The binder covers a surface of the DUF2004 domain-containing protein from Bacteroidota where a helix and the loop after it lie beside the C-terminal strand. This surface mixes acidic side chains with aliphatic and aromatic ones.

The target sequence is: MHAKIRIIKKELAEDNLSVLFDIGIIEKTMPAEFSLEEPGLSIENYNALLQKGEETLEILYYKNEIERIKEEISIEITESAYEGDFRTEEYANLVKDLFVSGFHFFEEDIIIVFMAPEIFSNNTINVQLDYLLEIQDLSIEWWS

The starting design is a 67-residue minibinder: MSEEEREDAILRVEIPFPRGGIITVIVDKDGNIIVEEEGINPKKEVEVEASGDSIVVTLRRRRERRR

Backbone model:
Amino acid sequence: MHAKIRIIKKELAEDNLSVLFDIGIIEKTMPAEFSLEEPGLSIENYNALLQKGEETLEILYYKNEIERIKEEISIEITESAYEGDFRTEEYANLVKDLFVSGFHFFEEDIIIVFMAPEIFSNNTINVQLDYLLEIQDLSIEWWS
Amino acid sequence: MSEEEREDAILRVEIPFPRGGIITVIVDKDGNIIVEEEGINPKKEVEVEASGDSIVVTLRRRRERRR
Repeated sequence: MHAKIRIIKKELAEDNLSVLFDIGIIEKTMPAEFSLEEPGLSIENYNALLQKGEETLEILYYKNEIERIKEEISIEITESAYEGDFRTEEYANLVKDLFVSGFHFFEEDIIIVFMAPEIFSNNTINVQLDYLLEIQDLSIEWWS
Repeated sequence: MSEEEREDAILRVEIPFPRGGIITVIVDKDGNIIVEEEGINPKKEVEVEASGDSIVVTLRRRRERRR
């Protein structure tokens, strides 16, 4: 097995394509969803977006961009509490607590879904990036 | 509806932040959103959207551009 990023499973749904990736360097599987502006009628409709997703995952994990993103969102979240002195311990604890739970690929942007269960036990942290991997928005989502 | 009434389909969610900050989101039956912030950095813009089964809180700096 030589592929860095490998598709294990694809499932076409009414509104999107669900994919399970194997990411070799972290030895984990990772769920992702792919959405077109108009839902595709077949898996083939998603081929171009799938290629972008695979290339993006390779950059994220094999070029270590995921750690940069974790650091950036940890700074943003830590600063949201107070305008005051940055506390290295709180930042480090959040960086350590963050892990990716999934991806959502759209034609123009990406959402990385993080969890930080020690700090945000009932929430997801959704990070919107463009395809240059620049963070556009950060949101915290609570599900009922 | 107005919020009357006891039945309240009012949704109330508290989202904790590091260092004790809290954003509280209240949604009434008409879809009106009330947002209360405690201990949140005033230089951050907080946008809140209630959408079906979720509440999404977006944090942005005022007028910041990223590279």

None of these binders has been made or assayed, and all structures and binding effects are computed. Each candidate is compared with the working design, the best one up to that point. Replacements are always in the binder, and residues numbered above 67 belong to the target.

The first candidate combines P to I at position 16, in the first strand, with L to T at position 59, in the fifth. The starting design cannot be placed reliably on the target, so neither old residue has known partners. With these replacements, predicted binding goes down. The placement remains uncertain, leaving no contacts to explain the decline, and the pair is dropped.

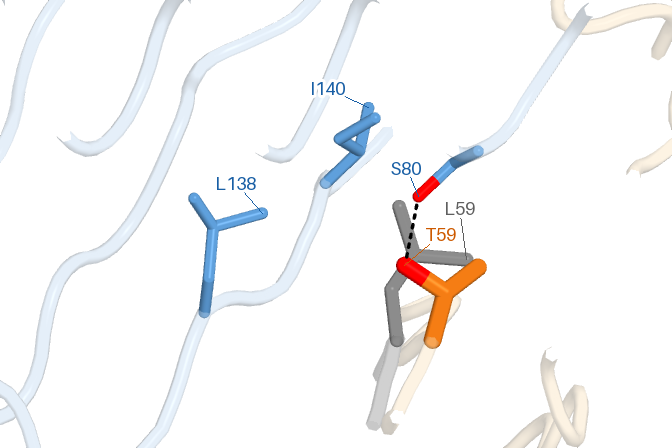
L to T at position 59 is shown with the old side chain in gray, the new one in orange and target residues S80, L138 and I140 in blue. These views use one predicted model apiece and draw its polar contacts as dashes; the description keeps to bonds found in a majority of the models.

The next replacement is P to R at position 16, again with no contacts known for the proline. It is expected to improve binding and enters the working design. The binder now takes a defined position, although R16 only grazes target F120. Removing proline may regularize the strand, and a positive charge may suit this acidic target.

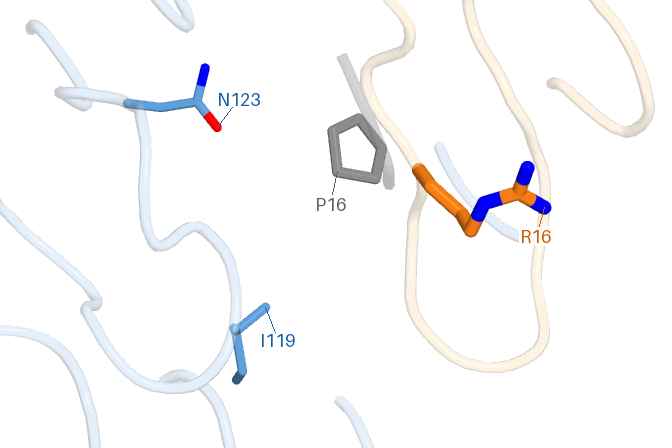
P to R at position 16 is shown with target I119 and N123.

G to E at position 39 comes with V to I at position 57. Both old residues form main-chain hydrogen bonds, loop residue G39 with target E83 and strand residue V57 with target I140. This variant's modelled binding underperforms the working design, and it is set aside. No dependable arrangement emerges, perhaps because the glutamate repels E83 or the larger isoleucine crowds the strand pairing.

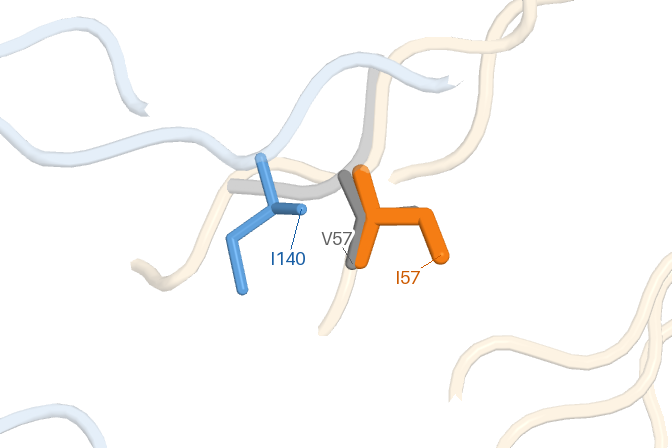
V to I at position 57 is shown with target I140.

K to H at position 44 alters a fourth-strand lysine that forms salt bridges with target E76 and E79 and rests against S80. The variant's predicted affinity decreases, so lysine stays. The complex is no longer well defined, plausibly because the shorter, mostly neutral histidine gives up the charge pairing without supplying enough contact in return.

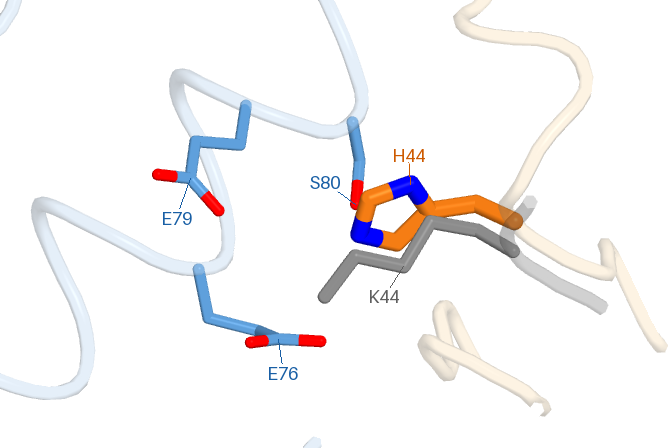
K to H at position 44 is shown with target E76, E79 and S80.

I to L at position 40 and D to F at position 53 both fall in loops. I40 brushes target S80 and E83, while D53 hydrogen-bonds through its backbone to S144. When both are made, computed binding stays about level, and neither is kept. L40 meets target A81 and F53 retains the bonds to S144. Binder F17 gains contact with Y82 as R60 loses its salt bridge to D137, so gains and losses may cancel.

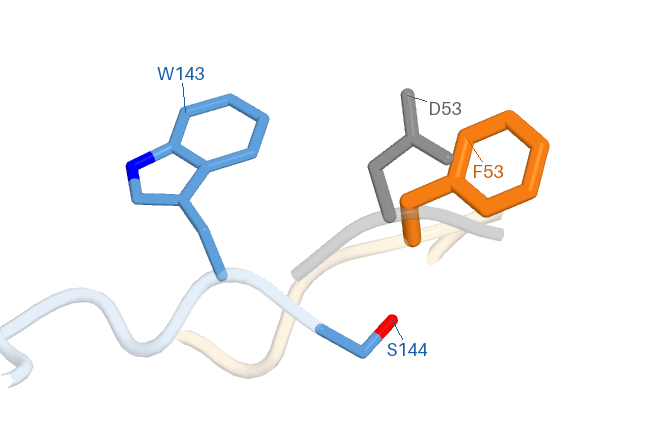
D to F at position 53 is shown with target W143 and S144.

R to Y at position 16 replaces the arginine that grazes target F120. It is expected to weaken binding, and R16 is retained. The binder loses its defined placement, which suggests that arginine offers something beyond the absence of proline, possibly its charge.

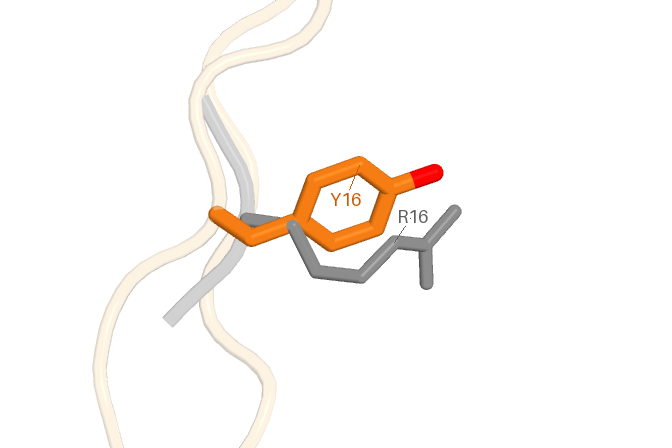
R to Y at position 16 is shown, with no target residue near enough to draw.

R to I at position 61 changes a fifth-strand residue that has only marginal contact with target E76. The variant's predicted binding roughly parallels the working design, which stays unchanged. The binder shifts, and I61 lies against target E76, I77, S80, L138 and I140 while pairing its backbone with L138. Binder L11, I15 and F17 lose their respective contacts with W142, I140 and I77, and I15 moves onto W142. The shift appears to trade one set of hydrophobic contacts for a comparable one.

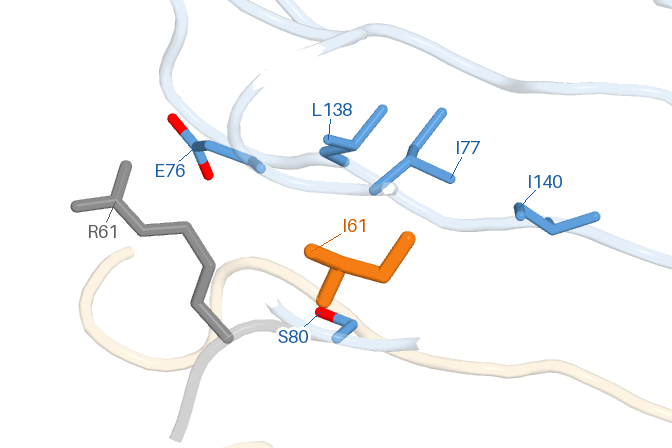
R to I at position 61 is shown with target E76, I77, S80, L138 and I140, the old binder overlaid on the new pose.

I to S at position 15 is paired with S to N at position 54. I15 sits against target I140, and S54 hydrogen-bonds to E141 while contacting it and W143. Predicted affinity decreases sharply, and the pair is discarded. The model offers no trustworthy complex. Loss of the hydrophobic contact at position 15 is a plausible cause, but the larger side chain at 54 may contribute.

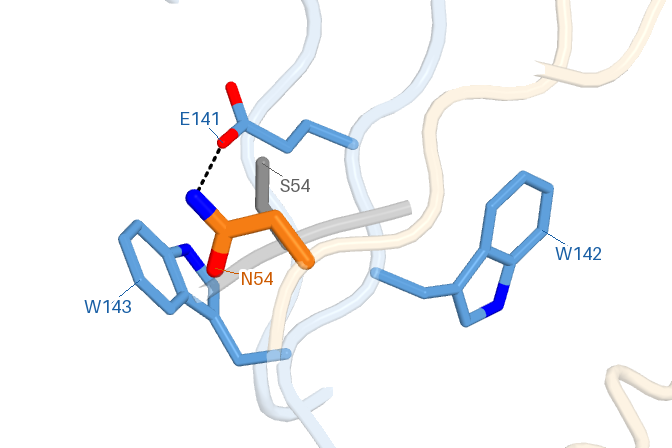
S to N at position 54 is shown with target E141, W142 and W143.

Another candidate carries R to G at position 19 and D to N at position 53. Loop residue R19 forms salt bridges with target E89 and E90 and a backbone hydrogen bond to R87, while the D53 backbone bonds to S144. With both replacements, predicted binding goes up, and both are carried forward. G19 lightly contacts A81 and E90, and N53 keeps the bonds to S144. Binder P18 gives up a hydrogen bond to Y82 but settles against I77 and E90, and F17 reaches S80. Glycine may let the loop fit more closely, though removing a negative charge at 53 could also help.

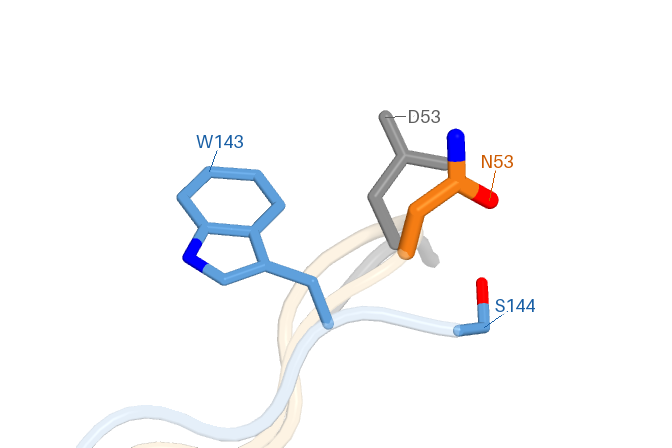
D to N at position 53 is shown with target W143 and S144.

K to F at position 44 accompanies I to V at position 55. K44 now makes a salt bridge and a hydrogen bond with target E76 and lies along E79 and S80, while I55 pairs its backbone with W142. The combination is expected to improve binding and becomes the working design. F44 covers E76, E79 and S80, and V55 adds close contact with W142 to the backbone pairing. Binder L59 gains S80, whereas S54 lets go of E141. Better packing may outweigh the lost polar bonds, but neither replacement can be credited alone.

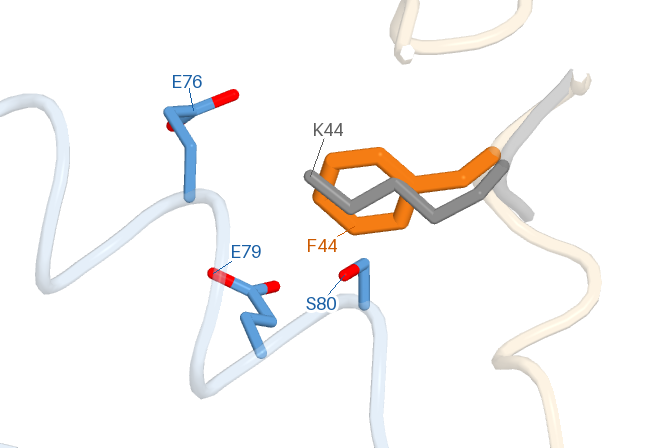
K to F at position 44 is shown with target E76, E79 and S80.

N to I at position 53 is combined with R to E at position 61. The N53 backbone bonds to target S144, and R61 by now forms salt bridges with E76 and E79. The variant's modelled binding falls far short of the working design, and it is not adopted. I53 preserves the backbone bonds, but E61 finds no lasting partner. Charge reversal beside the acidic helix is the likelier cause, and a new salt bridge from binder K43 to E79 evidently does not compensate.

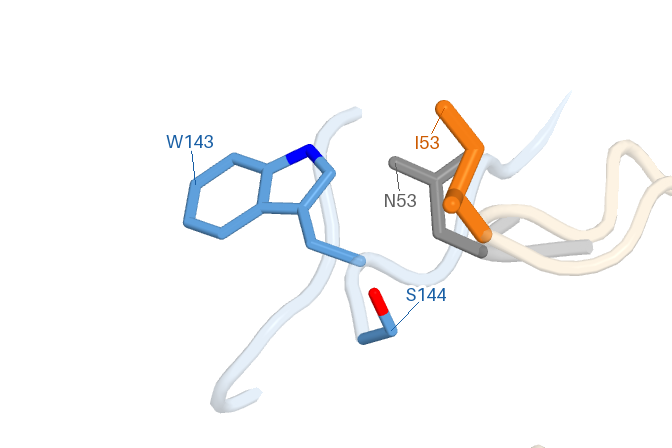
N to I at position 53 is shown with target W143 and S144.

S to A at position 54 removes the hydroxyl from a residue lying against target W143. Computed affinity decreases, and serine stays. A54 still contacts W143, so the contacts do not explain the difference.

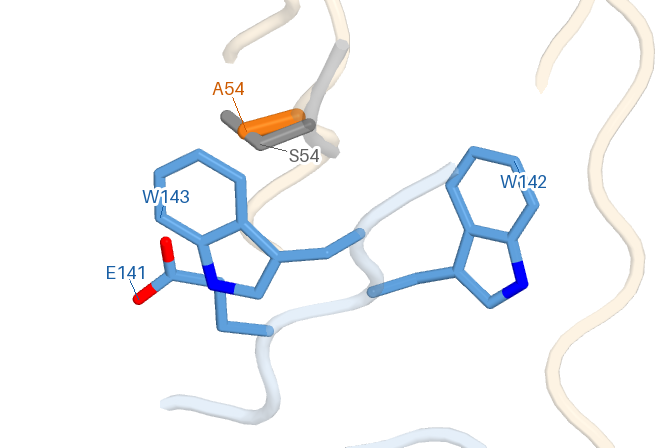
S to A at position 54 is shown with target E141, W142 and W143.

P to L at position 42 changes a loop proline that rests on target E83. If this replacement is made, predicted binding goes down steeply, so proline is kept. L42 only skims S80, neighboring N41 loses its hydrogen bond to E79 and its packing against S80, and binder I15 leaves I140. The rigid proline probably holds the loop in a shape that presents N41 to the target.

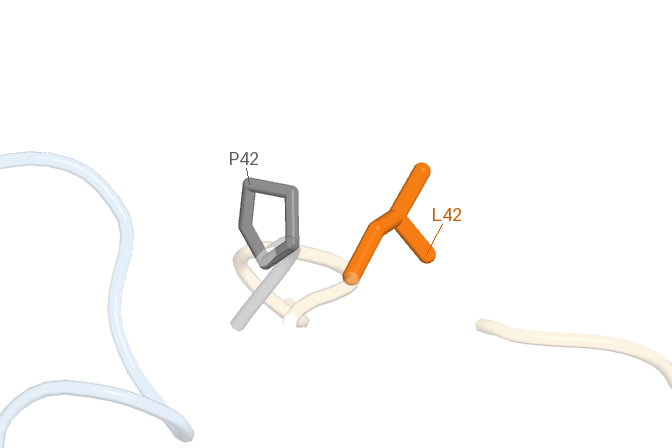
P to L at position 42 is shown with the old binder overlaid on the new pose and no target residue near enough to draw.

V to T at position 56 puts a hydroxyl on a strand residue that contacts target E141. It is expected to leave binding about as is, and valine remains. T56 makes faint contact with S139, I140 and E141. Both side chains are β-branched and similar in size, which may be what this position mainly requires.

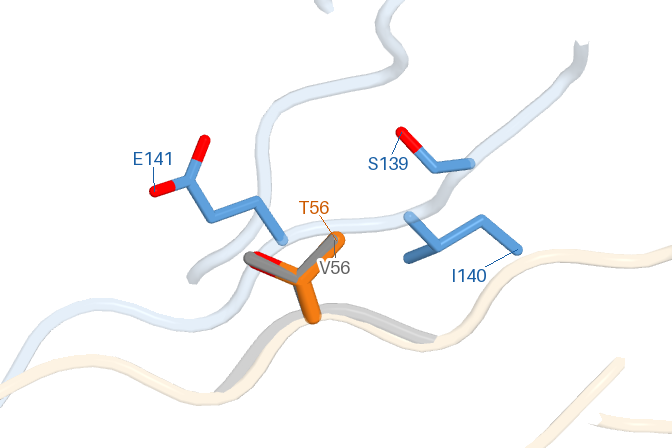
V to T at position 56 is shown with target S139, I140 and E141.

R to Q at position 61 neutralizes the residue that bridges to target E76 and E79. The variant's predicted binding underperforms the working design by a wide margin, and R61 stays. Q61 has only glancing contact with E76, D137 and L138. Binder F17 and G21 lose their hold on A81, and I15 leaves F120, although K43 again pairs with E79. The charge at 61 therefore seems important in this arrangement. Isoleucine was tolerated in an earlier design, but there it had no such salt bridges to replace and brought hydrophobic contacts of its own.

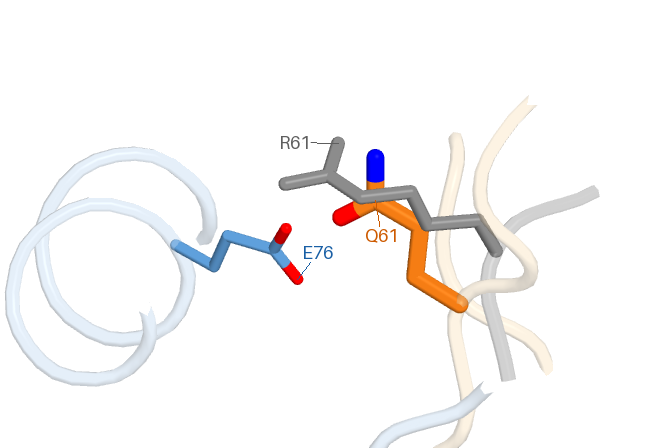
R to Q at position 61 is shown with target E76, the old binder overlaid on the new pose.

N to K at position 41 comes with N to Y at position 53. N41 hydrogen-bonds to the backbone of target E79, S80 and Y82 and nestles against S80, Y82 and E83, while N53 bonds to S144. Modelled affinity decreases greatly, and both are rejected. K41 keeps only the main-chain bond to S80, and Y53 scarcely reaches S144. Lysine probably cannot reproduce the bonding of the short amide, though the loosening at 53 may share responsibility.

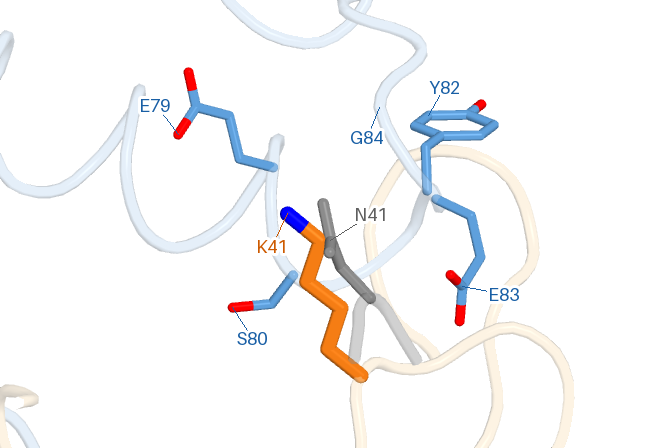
N to K at position 41 is shown with target E79, S80, Y82, E83 and G84.

F to L at position 17 trims a first-strand side chain that contacts target I77, A81 and I140. With this replacement, predicted binding goes up, and leucine joins the working design. L17 lies against A81 and F120, binder I15 leaves F120, and L59 moves from S80 to I77. The smaller side chain may allow the neighboring hydrophobic groups to fit together better.

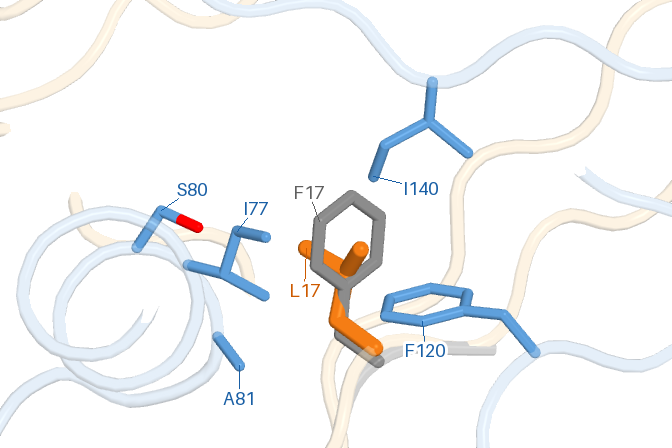
F to L at position 17 is shown with target I77, S80, A81, F120 and I140.

P to Y at position 42 is paired with F to R at position 44. P42 rests on target E83, and F44 covers E76, E79 and S80. The pair is expected to weaken binding severely and is not kept. Y42 still meets E83, and R44 forms salt bridges with E76 and E79 and a hydrogen bond to S80. However, binder N41 loses Y82 and G19 loses its bond to R87. As with leucine at 42, removing the proline may distort the loop, although the effect of R44 is not isolated.

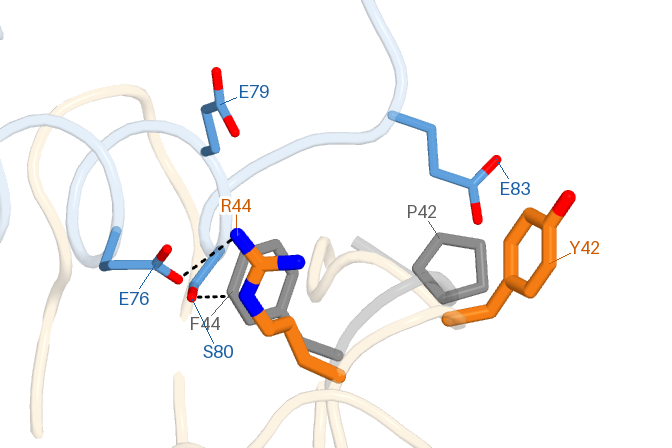
F to R at position 44 and P to Y at position 42 are shown with target E76, E79, S80 and E83.

T to V at position 58 and L to K at position 59 alter neighbors in the fifth strand. T58 lightly touches target D137, L138 and S139, while L59 contacts I77 and pairs its backbone with L138. The variant's predicted binding falls far below the working design, which is retained. No reliable complex is found, possibly because lysine puts a charge against hydrophobic I77, though a role for V58 cannot be excluded.

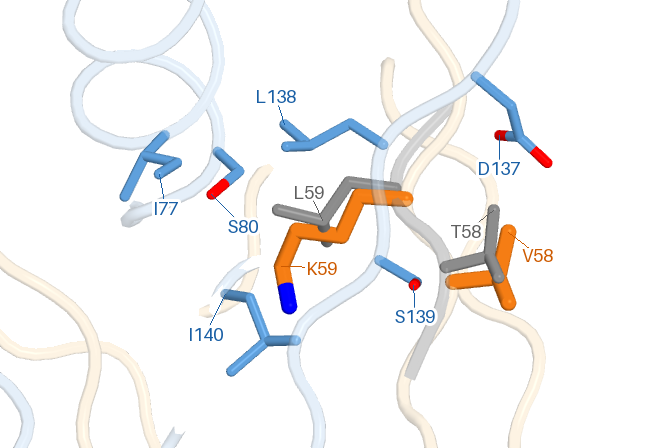
L to K at position 59 and T to V at position 58 are shown with target I77, S80, D137, L138, S139 and I140.

The best design overall carries P to R at position 16, F to L at 17, R to G at 19, K to F at 44, D to N at 53 and I to V at 55. It is predicted to bind far better than the starting design, and its interface is modelled with confidence.

Its sequence is: MSEEEREDAILRVEIRLPGGGIITVIVDKDGNIIVEEEGINPKFEVEVEASGNSVVVTLRRRRERRR

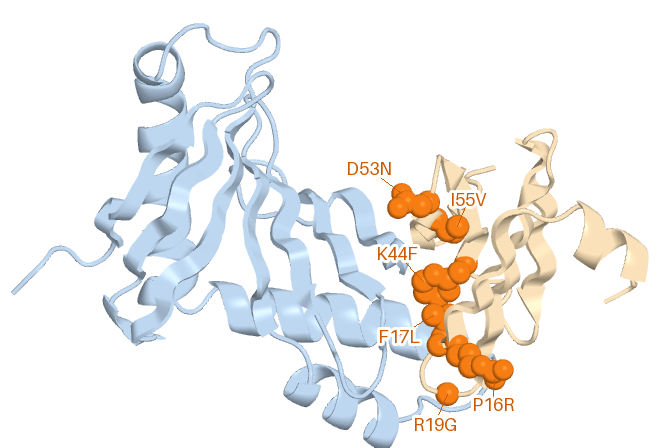
The whole final complex is shown with the target in pale blue, the binder in pale orange and the side chains that differ from the start as orange spheres.

The predictions favor a binder that pairs with the target's C-terminal strand, with the backbone of N53, V55, V57 and L59 bonded to target S144, W142, I140 and L138. Along this stretch, serine is preferred to alanine at 54, and either valine or threonine serves at 56. Hydrophobic side chains lie alongside: binder L11 and V13 on target W142, I15 on I140, P18 and L59 on I77, and leucine rather than phenylalanine at 17, against A81 and F120. At the acidic helix and its following loop, the favored arrangement has N41 bonding to the target backbone, proline at 42, F44 lying across the helix and R61 pairing with E76 and E79. Arginine is also preferred at 16, despite little direct contact.

The predictions argue against replacing P42, against histidine at 44, and against glutamine or glutamate at 61. With less certainty, because the evidence comes from paired replacements, they also disfavor lysine at 41 and polar or charged side chains at 15 and 59.